# Minibinder mutations against a Methanococcales methylene-tetrahydrofolate reductase C-terminal domain-containing protein

Target sequence: MSVVTIKKEIDEIKKKLIEKDANSLMVIGCGKCAKSSKTGGPEEVIDIKEILSKNGFKIFKNENLPEVLDEGLCRYSDVQKLSEDIIDGSFDSILVLACGAGLKAISDNFNDKTIISGVNTIGIGIKENLVCLACGDCSFDNGICNRLSIIEEINNHLKKSYN

Starting binder: NKKFLILFVKEDDEIKMRVIDDKGNVKEIKDKAALRKELGDVASDDMVDMIMLNWIGAKLQHQ

The predicted pose of the binder on its target:
């Protein structure tokens, strides 16, 4: 089972952070589907932290805590353990770079924090690889699929929902 | 052996779930029972639960 995510535009994320009064922000990513979709792995966490820091947002740092859960945020027990291990709660908000299940797990375990998503969940492939939901011939990084009627529905979904 | 594609589609301020089979048949899924019926033996109970959690999360992500 492969969950496909796409990045939100940085201006959308910045607007949400301002609207929610995010004063100190923890960024956390997913080492599974979001890493494979190139929306929430280690590189994407580093990139978004740099962009937001340059835009005046305070990024919470703790050397003893992971910034990416390698097994993914959809592992509810791993997210629960993370919430129990955070003693320094000086951040007020969490930017989540993970699939919808991972977002839900963070939301459930960090009830006192403002939760902001940096991605949208657009689909799930059953018996498909991570880079293709239908035929395996494309990456959703480009938002374009070159196959028949199933491909036309996927392309229509991508154009309508995330433009 | 069966393959499925699940799309979370924004329509009328809602996030709807559509399932596409390997023949290109499309069905809108309205609840967990309908999802389980459509996927049949391909999806375990845990997989169905994970799909439902992703649907909830997709709705939260679009707020």
């Amino acid at each position: 089972m492969s969950v496909v995510t796409i990045k939100k535009e940085i201006d959308e994320i910045k607007k949400k952070l301002i609207e929610k009064d995010a004063n100190s922000l923890m960024v956390i990513g997913c080492g599974k589907c979001a890493k494979s979709s190139k929306t929430g792995g280690p590189e994407e966490v580093i990139d978004i932290k740099e962009i937001l820091s340059k835009n005046g947002f305070k990024i919470f740092k703790n050397e003893n805590l992971p910034e990416v859960l390698d097994e993914g945020l959809c592992r509810y027990s791993d997210v629960q353990k993370l919430s129990e291990d955070i003693i320094d709660g000086s951040f007020d908000s969490i930017l989540v770079l993970a699939c919808g299940a991972g977002l839900k797990a963070i939301s459930d375990n960090f009830n006192d924090k403002t939760i902001i998503s940096g991605v949208n969940t657009i689909g799930i492939g059953i018996k498909e690889n991570l880079v293709c939901l239908a035929c395996g011939d494309c990456s959703f990084d480009n938002g374009i699929c070159n196959r028949l009627s199933i491909i036309e529905e996927i392309n229509n979904h991508l154009k309508k929902s995330y433009n | 052996n069966k393959k499925f594609l699940i799309l979370f589609v924004k329509e009328d301020d809602e996030i709807k779930m559509r399932v596409i089979d390997d023949k290109g048949n499309v069905k809108e899924i309205k609840d967990k029972a309908a999802l389980r019926k459509e996927l049949g033996d391909v999806a375990s109970d845990d997989m169905v639960d994970m799909i439902m959690l992703n649907w909830i999360g997709a709705k939260l992500q679009h707020q």

All structures and binding outcomes here come from computation, not from measurement.

## The first strand and the interface helix

The first mutant combines I6->M, F8->L and V26->H. Binder I6 and F8 pair through their backbones with target I124 and I122, F8 also touches target T121 and I124, and V26 has no stable partner. Predicted affinity falls. M6 preserves the old contacts, but L8 retains only target T121, suggesting that leucine replaces the ring poorly. The starting binder remains the working design.

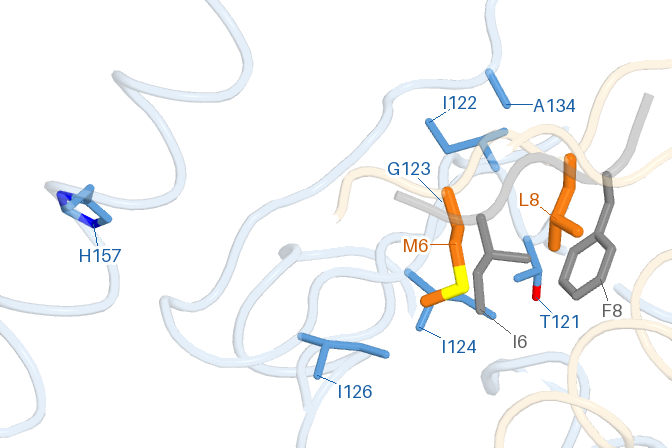
F8->L and I6->M near target T121, I122, I124 and I126, with old side chains gray, new ones orange and target residues blue. Each close-up shows one of several predicted models, with close polar atoms joined by dashes; the text goes by what most predictions agree on, which may be fewer bonds.

R18->H alters a residue with no lasting target contact, and I56->E one that rests against target K104. Predicted affinity is essentially unchanged, and neither is kept. H18 grazes target H157, while E56 forms a salt bridge with K104, perhaps worth little where water competes for both charges.

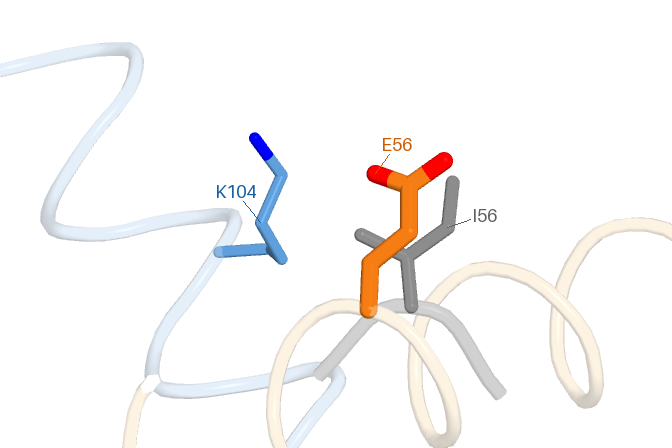
I56->E beside target K104.

L7->V and F8->R change neighbours on the first strand, where L7 lightly contacts target I122, G123 and I154 and F8 pairs with target I122. Predicted affinity falls sharply. Neither new residue holds a contact, and the binder moves, separating I6 from target I124. Charged arginine is probably ill suited to this nonpolar site, although the shorter V7 may contribute.

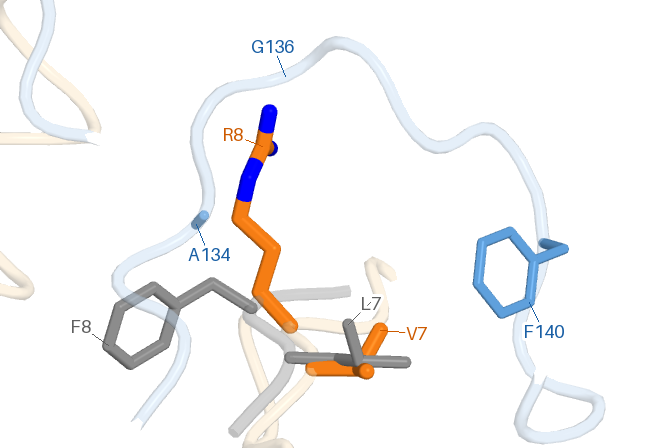
F8->R and L7->V with target A134, G136 and F140, the old binder superposed on the new pose.

The next mutant carries V9->I and Q61->E. V9 touches target H157, while Q61 hydrogen-bonds to target K8, A98, S117 and T121. Predicted affinity rises, and both mutations enter the working design. I9 loses its contact in this model, and E61 keeps the bonds to K8 and T121 but not the others. A negative charge near target K8 may help, but the contacts do not establish why.

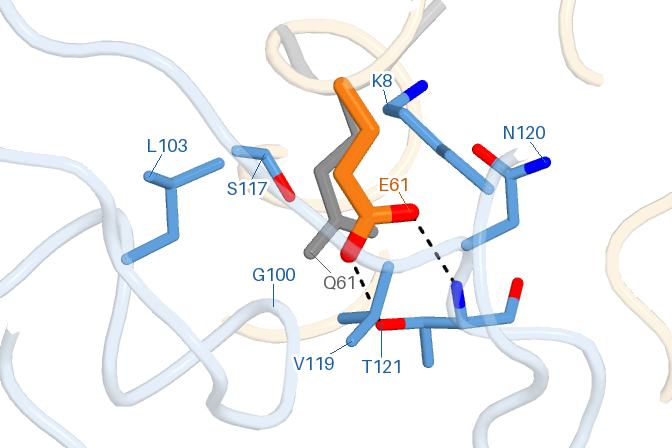
Q61->E among target K8, L103, S117, N120 and T121.

F4->W and F8->V replace phenylalanines whose backbones pair with target I126 and I122, respectively. The result is a large fall in predicted affinity. The strand slips to another site, with I6 pairing with target L130 and C132, and V8 with C132. Together with the earlier mutants, this suggests that F8 helps fix the strand's position.

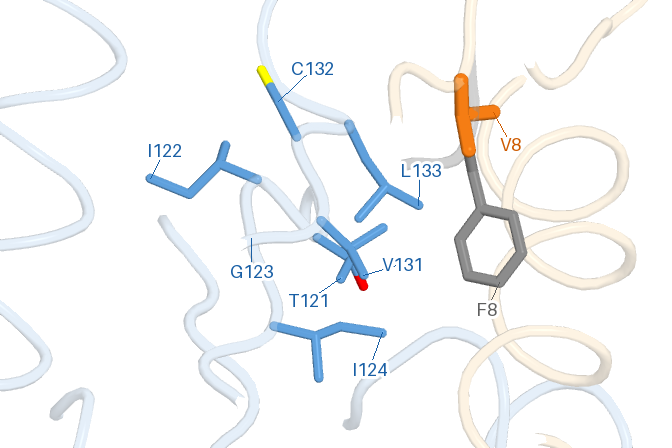
F8->V with target T121 to I124 and V131 to L133.

## The surface around target I126

F4->S, I9->V and I51->Y come together. F4 lies along target I126, I9 has no regular partner, and I51 touches target M1 and I124. Predicted affinity falls, so none is retained. S4 keeps the backbone bond, V9 meets target S161 and Y51 reaches I126, but M47 loses I126 and N54 loses its packing against target G100. The bulky tyrosine may nudge the helix aside.

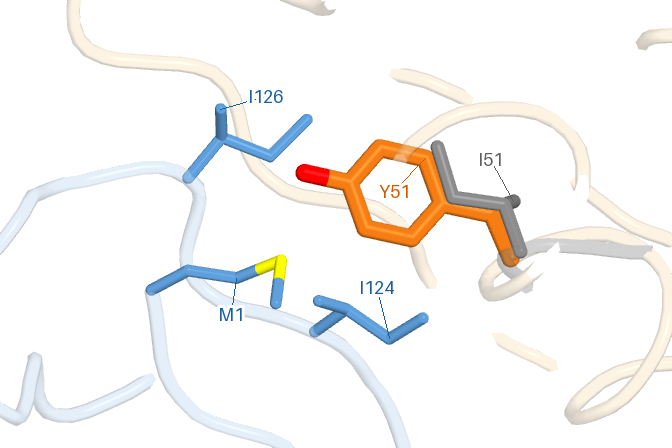
I51->Y against target M1, I124 and I126.

K3->Y replaces a lysine that touches target K127 and forms a salt bridge with target E128, while L53->A shortens a residue facing target A101. Predicted affinity rises, and the working design takes both. Y3 contacts K127 and E128 without the salt bridge, and A53 still reaches A101. Removing positive charge beside K127 or trimming bulk beside A101 could each be responsible.

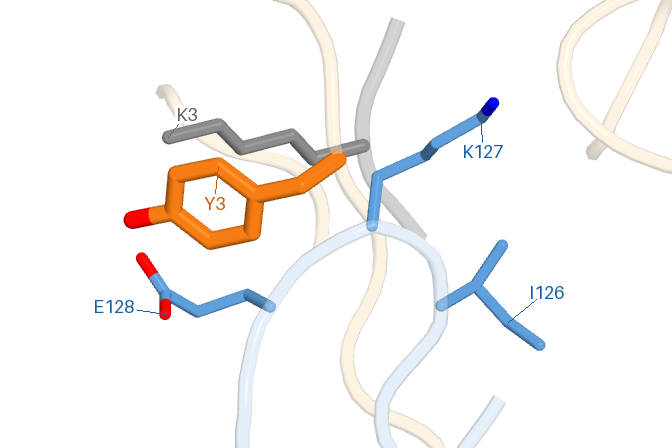
K3->Y near target I126, K127 and E128.

Another mutant joins F4->W, R18->Y and H62->Y. F4 pairs with target I126, R18 makes no sustained contact, and H62 brushes target N120. Here predicted affinity falls. W4 keeps the pairing, Y18 finds no partner, and Y62 only skims target K16 and N120. V42 loses target K127, but the contacts offer no clear cause.

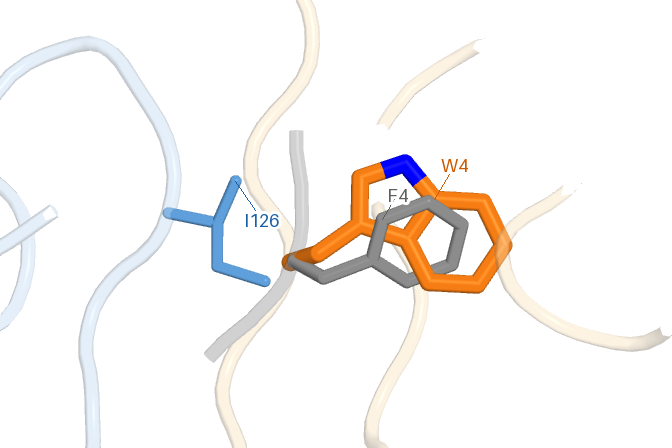
F4->W beside target I126.

## The strand and the two ends of the helix

L7->A and H62->P remove a leucine touching target L130 in the current model and the histidine near target N120. Predicted affinity falls steeply. The binder shifts, A7 has no partner, P62 just reaches target K16, and Q63 loses its backbone bond to K16. Alanine probably leaves a hydrophobic gap, and proline may distort the end of the helix.

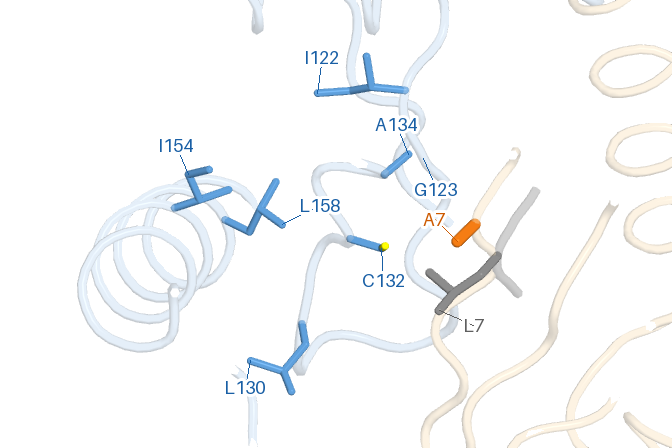
L7->A amid target I122, G123, L130, I154 and L158.

D31->T, M47->Q and H62->N are tested as a set. D31 has no consistent target contact, M47 touches target M1 and I126, and H62 lies loosely by target N120. Predicted affinity rises, and all three are carried forward. T31 remains unengaged, Q47 keeps only M1, and N62 hydrogen-bonds to N120, while E61 regains target L103. The new hydrogen bond is a plausible cause, though no mutant isolates it.

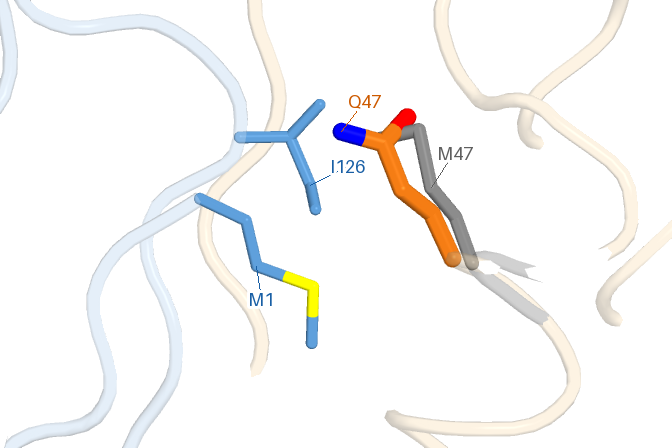
M47->Q near target M1 and I126.

I6->K changes the strand residue lying against target I124 and I126, and A43->S a loop residue at the fringe of I126. A large fall in predicted affinity follows. No reliable placement of the binder emerges, so new contacts cannot be assigned. The cost of burying a charge against the isoleucines is the likeliest explanation.

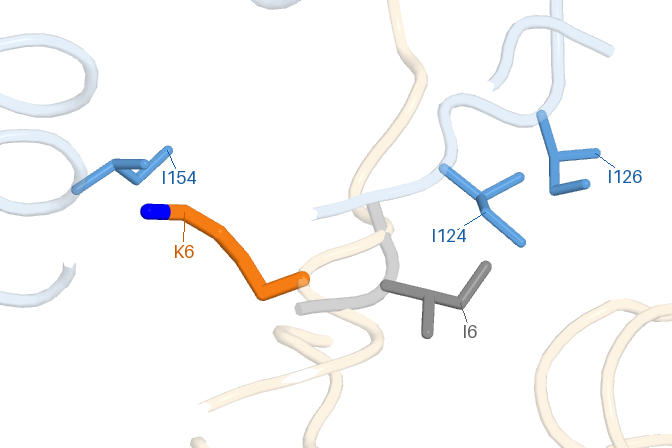
I6->K with target I124, I126 and I154, the mutant superposed on the earlier design's pose.

In the mutant with L7->K and A58->H, the old leucine now touches target I154, and the alanine sits just within reach of target G100 and T121. Predicted affinity falls far below that of the working design. The binder is displaced: K7 grazes target I122, H58 meets T121, and F8 loses its pairing with I122. Charge on a hydrophobic surface or crowding at position 58 could account for this.

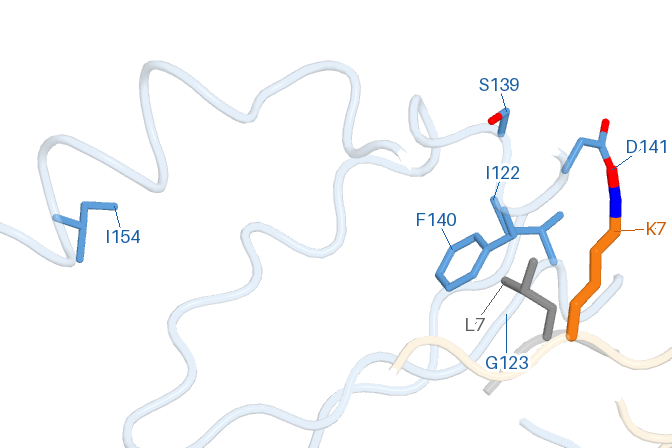
L7->K with target I122, G123, F140 and I154.

I9->M and I51->V alter residues that here contact target H157 and the target I124/I126 pair, respectively. Predicted affinity holds about level, and the working design is unchanged. M9 keeps H157, V51 keeps only I124, and the F8 backbone gains a bond to H157. Both positions seem to tolerate modest nonpolar changes.

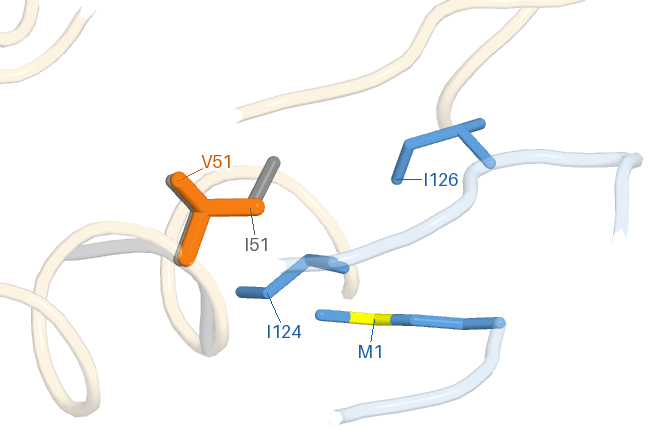
I51->V near target M1, I124 and I126.

## The helix face and the adjoining strand

N54->Q lengthens a residue that hydrogen-bonds to the backbone of target G100 and A101 and nestles against target V3, T121 and I124, while L60->V shortens one touching target L103. Predicted affinity falls markedly. Q54 retains the hydrogen bonds and V60 still meets L103, but M50, A53 and I56 lose target C74, A101 and K104, respectively. The longer amide may push the helix outward, and valine is also less suited to a helix than leucine.

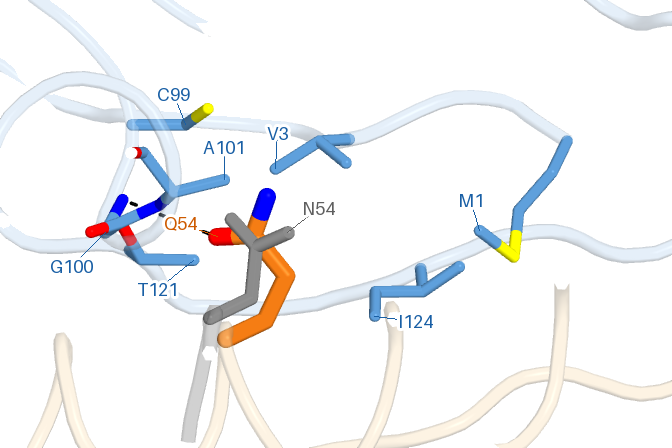
N54->Q among target V3, C99, G100, A101, T121 and I124.

I6->K is paired with N62->I, replacing the side chain against target I124 and I126 and the one bonded to target N120. The fall in predicted affinity is large. In a rearranged complex, K6 lies against target F140, I62 grazes target K16, and F4 and F8 lose their strand pairing. Both mutants containing K6 lose the original placement, which implicates the lysine.

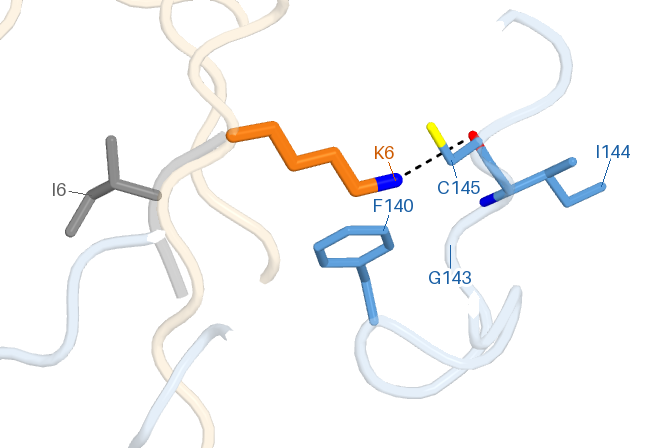
I6->K with target F140, G143, I144 and C145, the old binder superposed on the new pose.

V42->Q changes a loop residue loosely adjoining target I126 and K127, and A53->H enlarges the residue facing target A101. Predicted affinity falls substantially. Q42 remains peripheral, while H53 touches A101 and also target K104. A polar ring may fit badly there, but the contacts do not explain so large a loss.

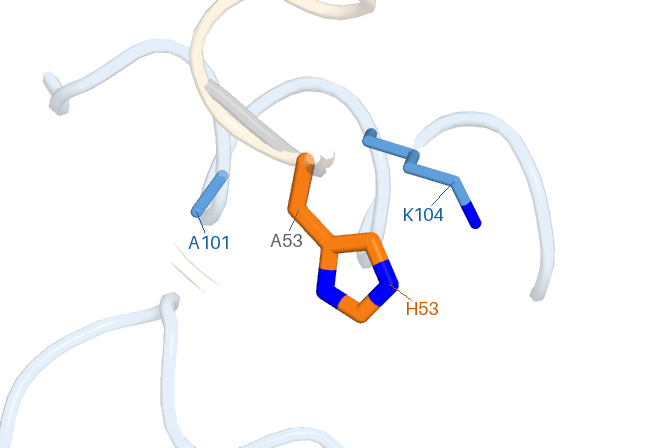
A53->H beside target A101 and K104.

## The resulting interface

The best design carries K3->Y, V9->I, D31->T, M47->Q, L53->A, Q61->E and H62->N. Its interface is confidently modelled, and its predicted affinity is far above that of the start.

Final binder: NKYFLILFIKEDDEIKMRVIDDKGNVKEIKTKAALRKELGDVASDDQVDMIMANWIGAKLENQ

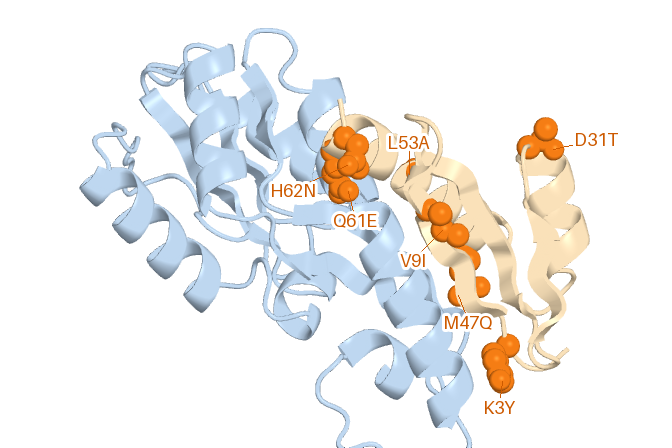
The final complex, with the target pale blue, the binder pale orange and side chains that differ from the start as orange spheres.

The predictions favor a binder strand whose residues 4, 6 and 8 pair through the backbone with target I126, I124 and I122. They favor sizeable hydrophobic side chains along it: I6 against target I124 and I126, L7 toward target I154, and the F8 ring by target T121, I122 and I124.

On the binder's helix, they favor a moderately sized nonpolar residue at 51, a small one at 53, N54 bonded to the backbone of target G100 and A101, and leucine at 60 against target L103. Its end suits polar residues, with E61 bonded to target T121 and N62 to target N120. Salt bridges from binder positions 3 and 56 appear dispensable.

The changes to avoid are positive charge at binder positions 6 to 8, smaller side chains at 7 or 8, and probably extra bulk at 51, 53, 54 or 58. Every mutation was tested alongside others, so these individual preferences remain inferences.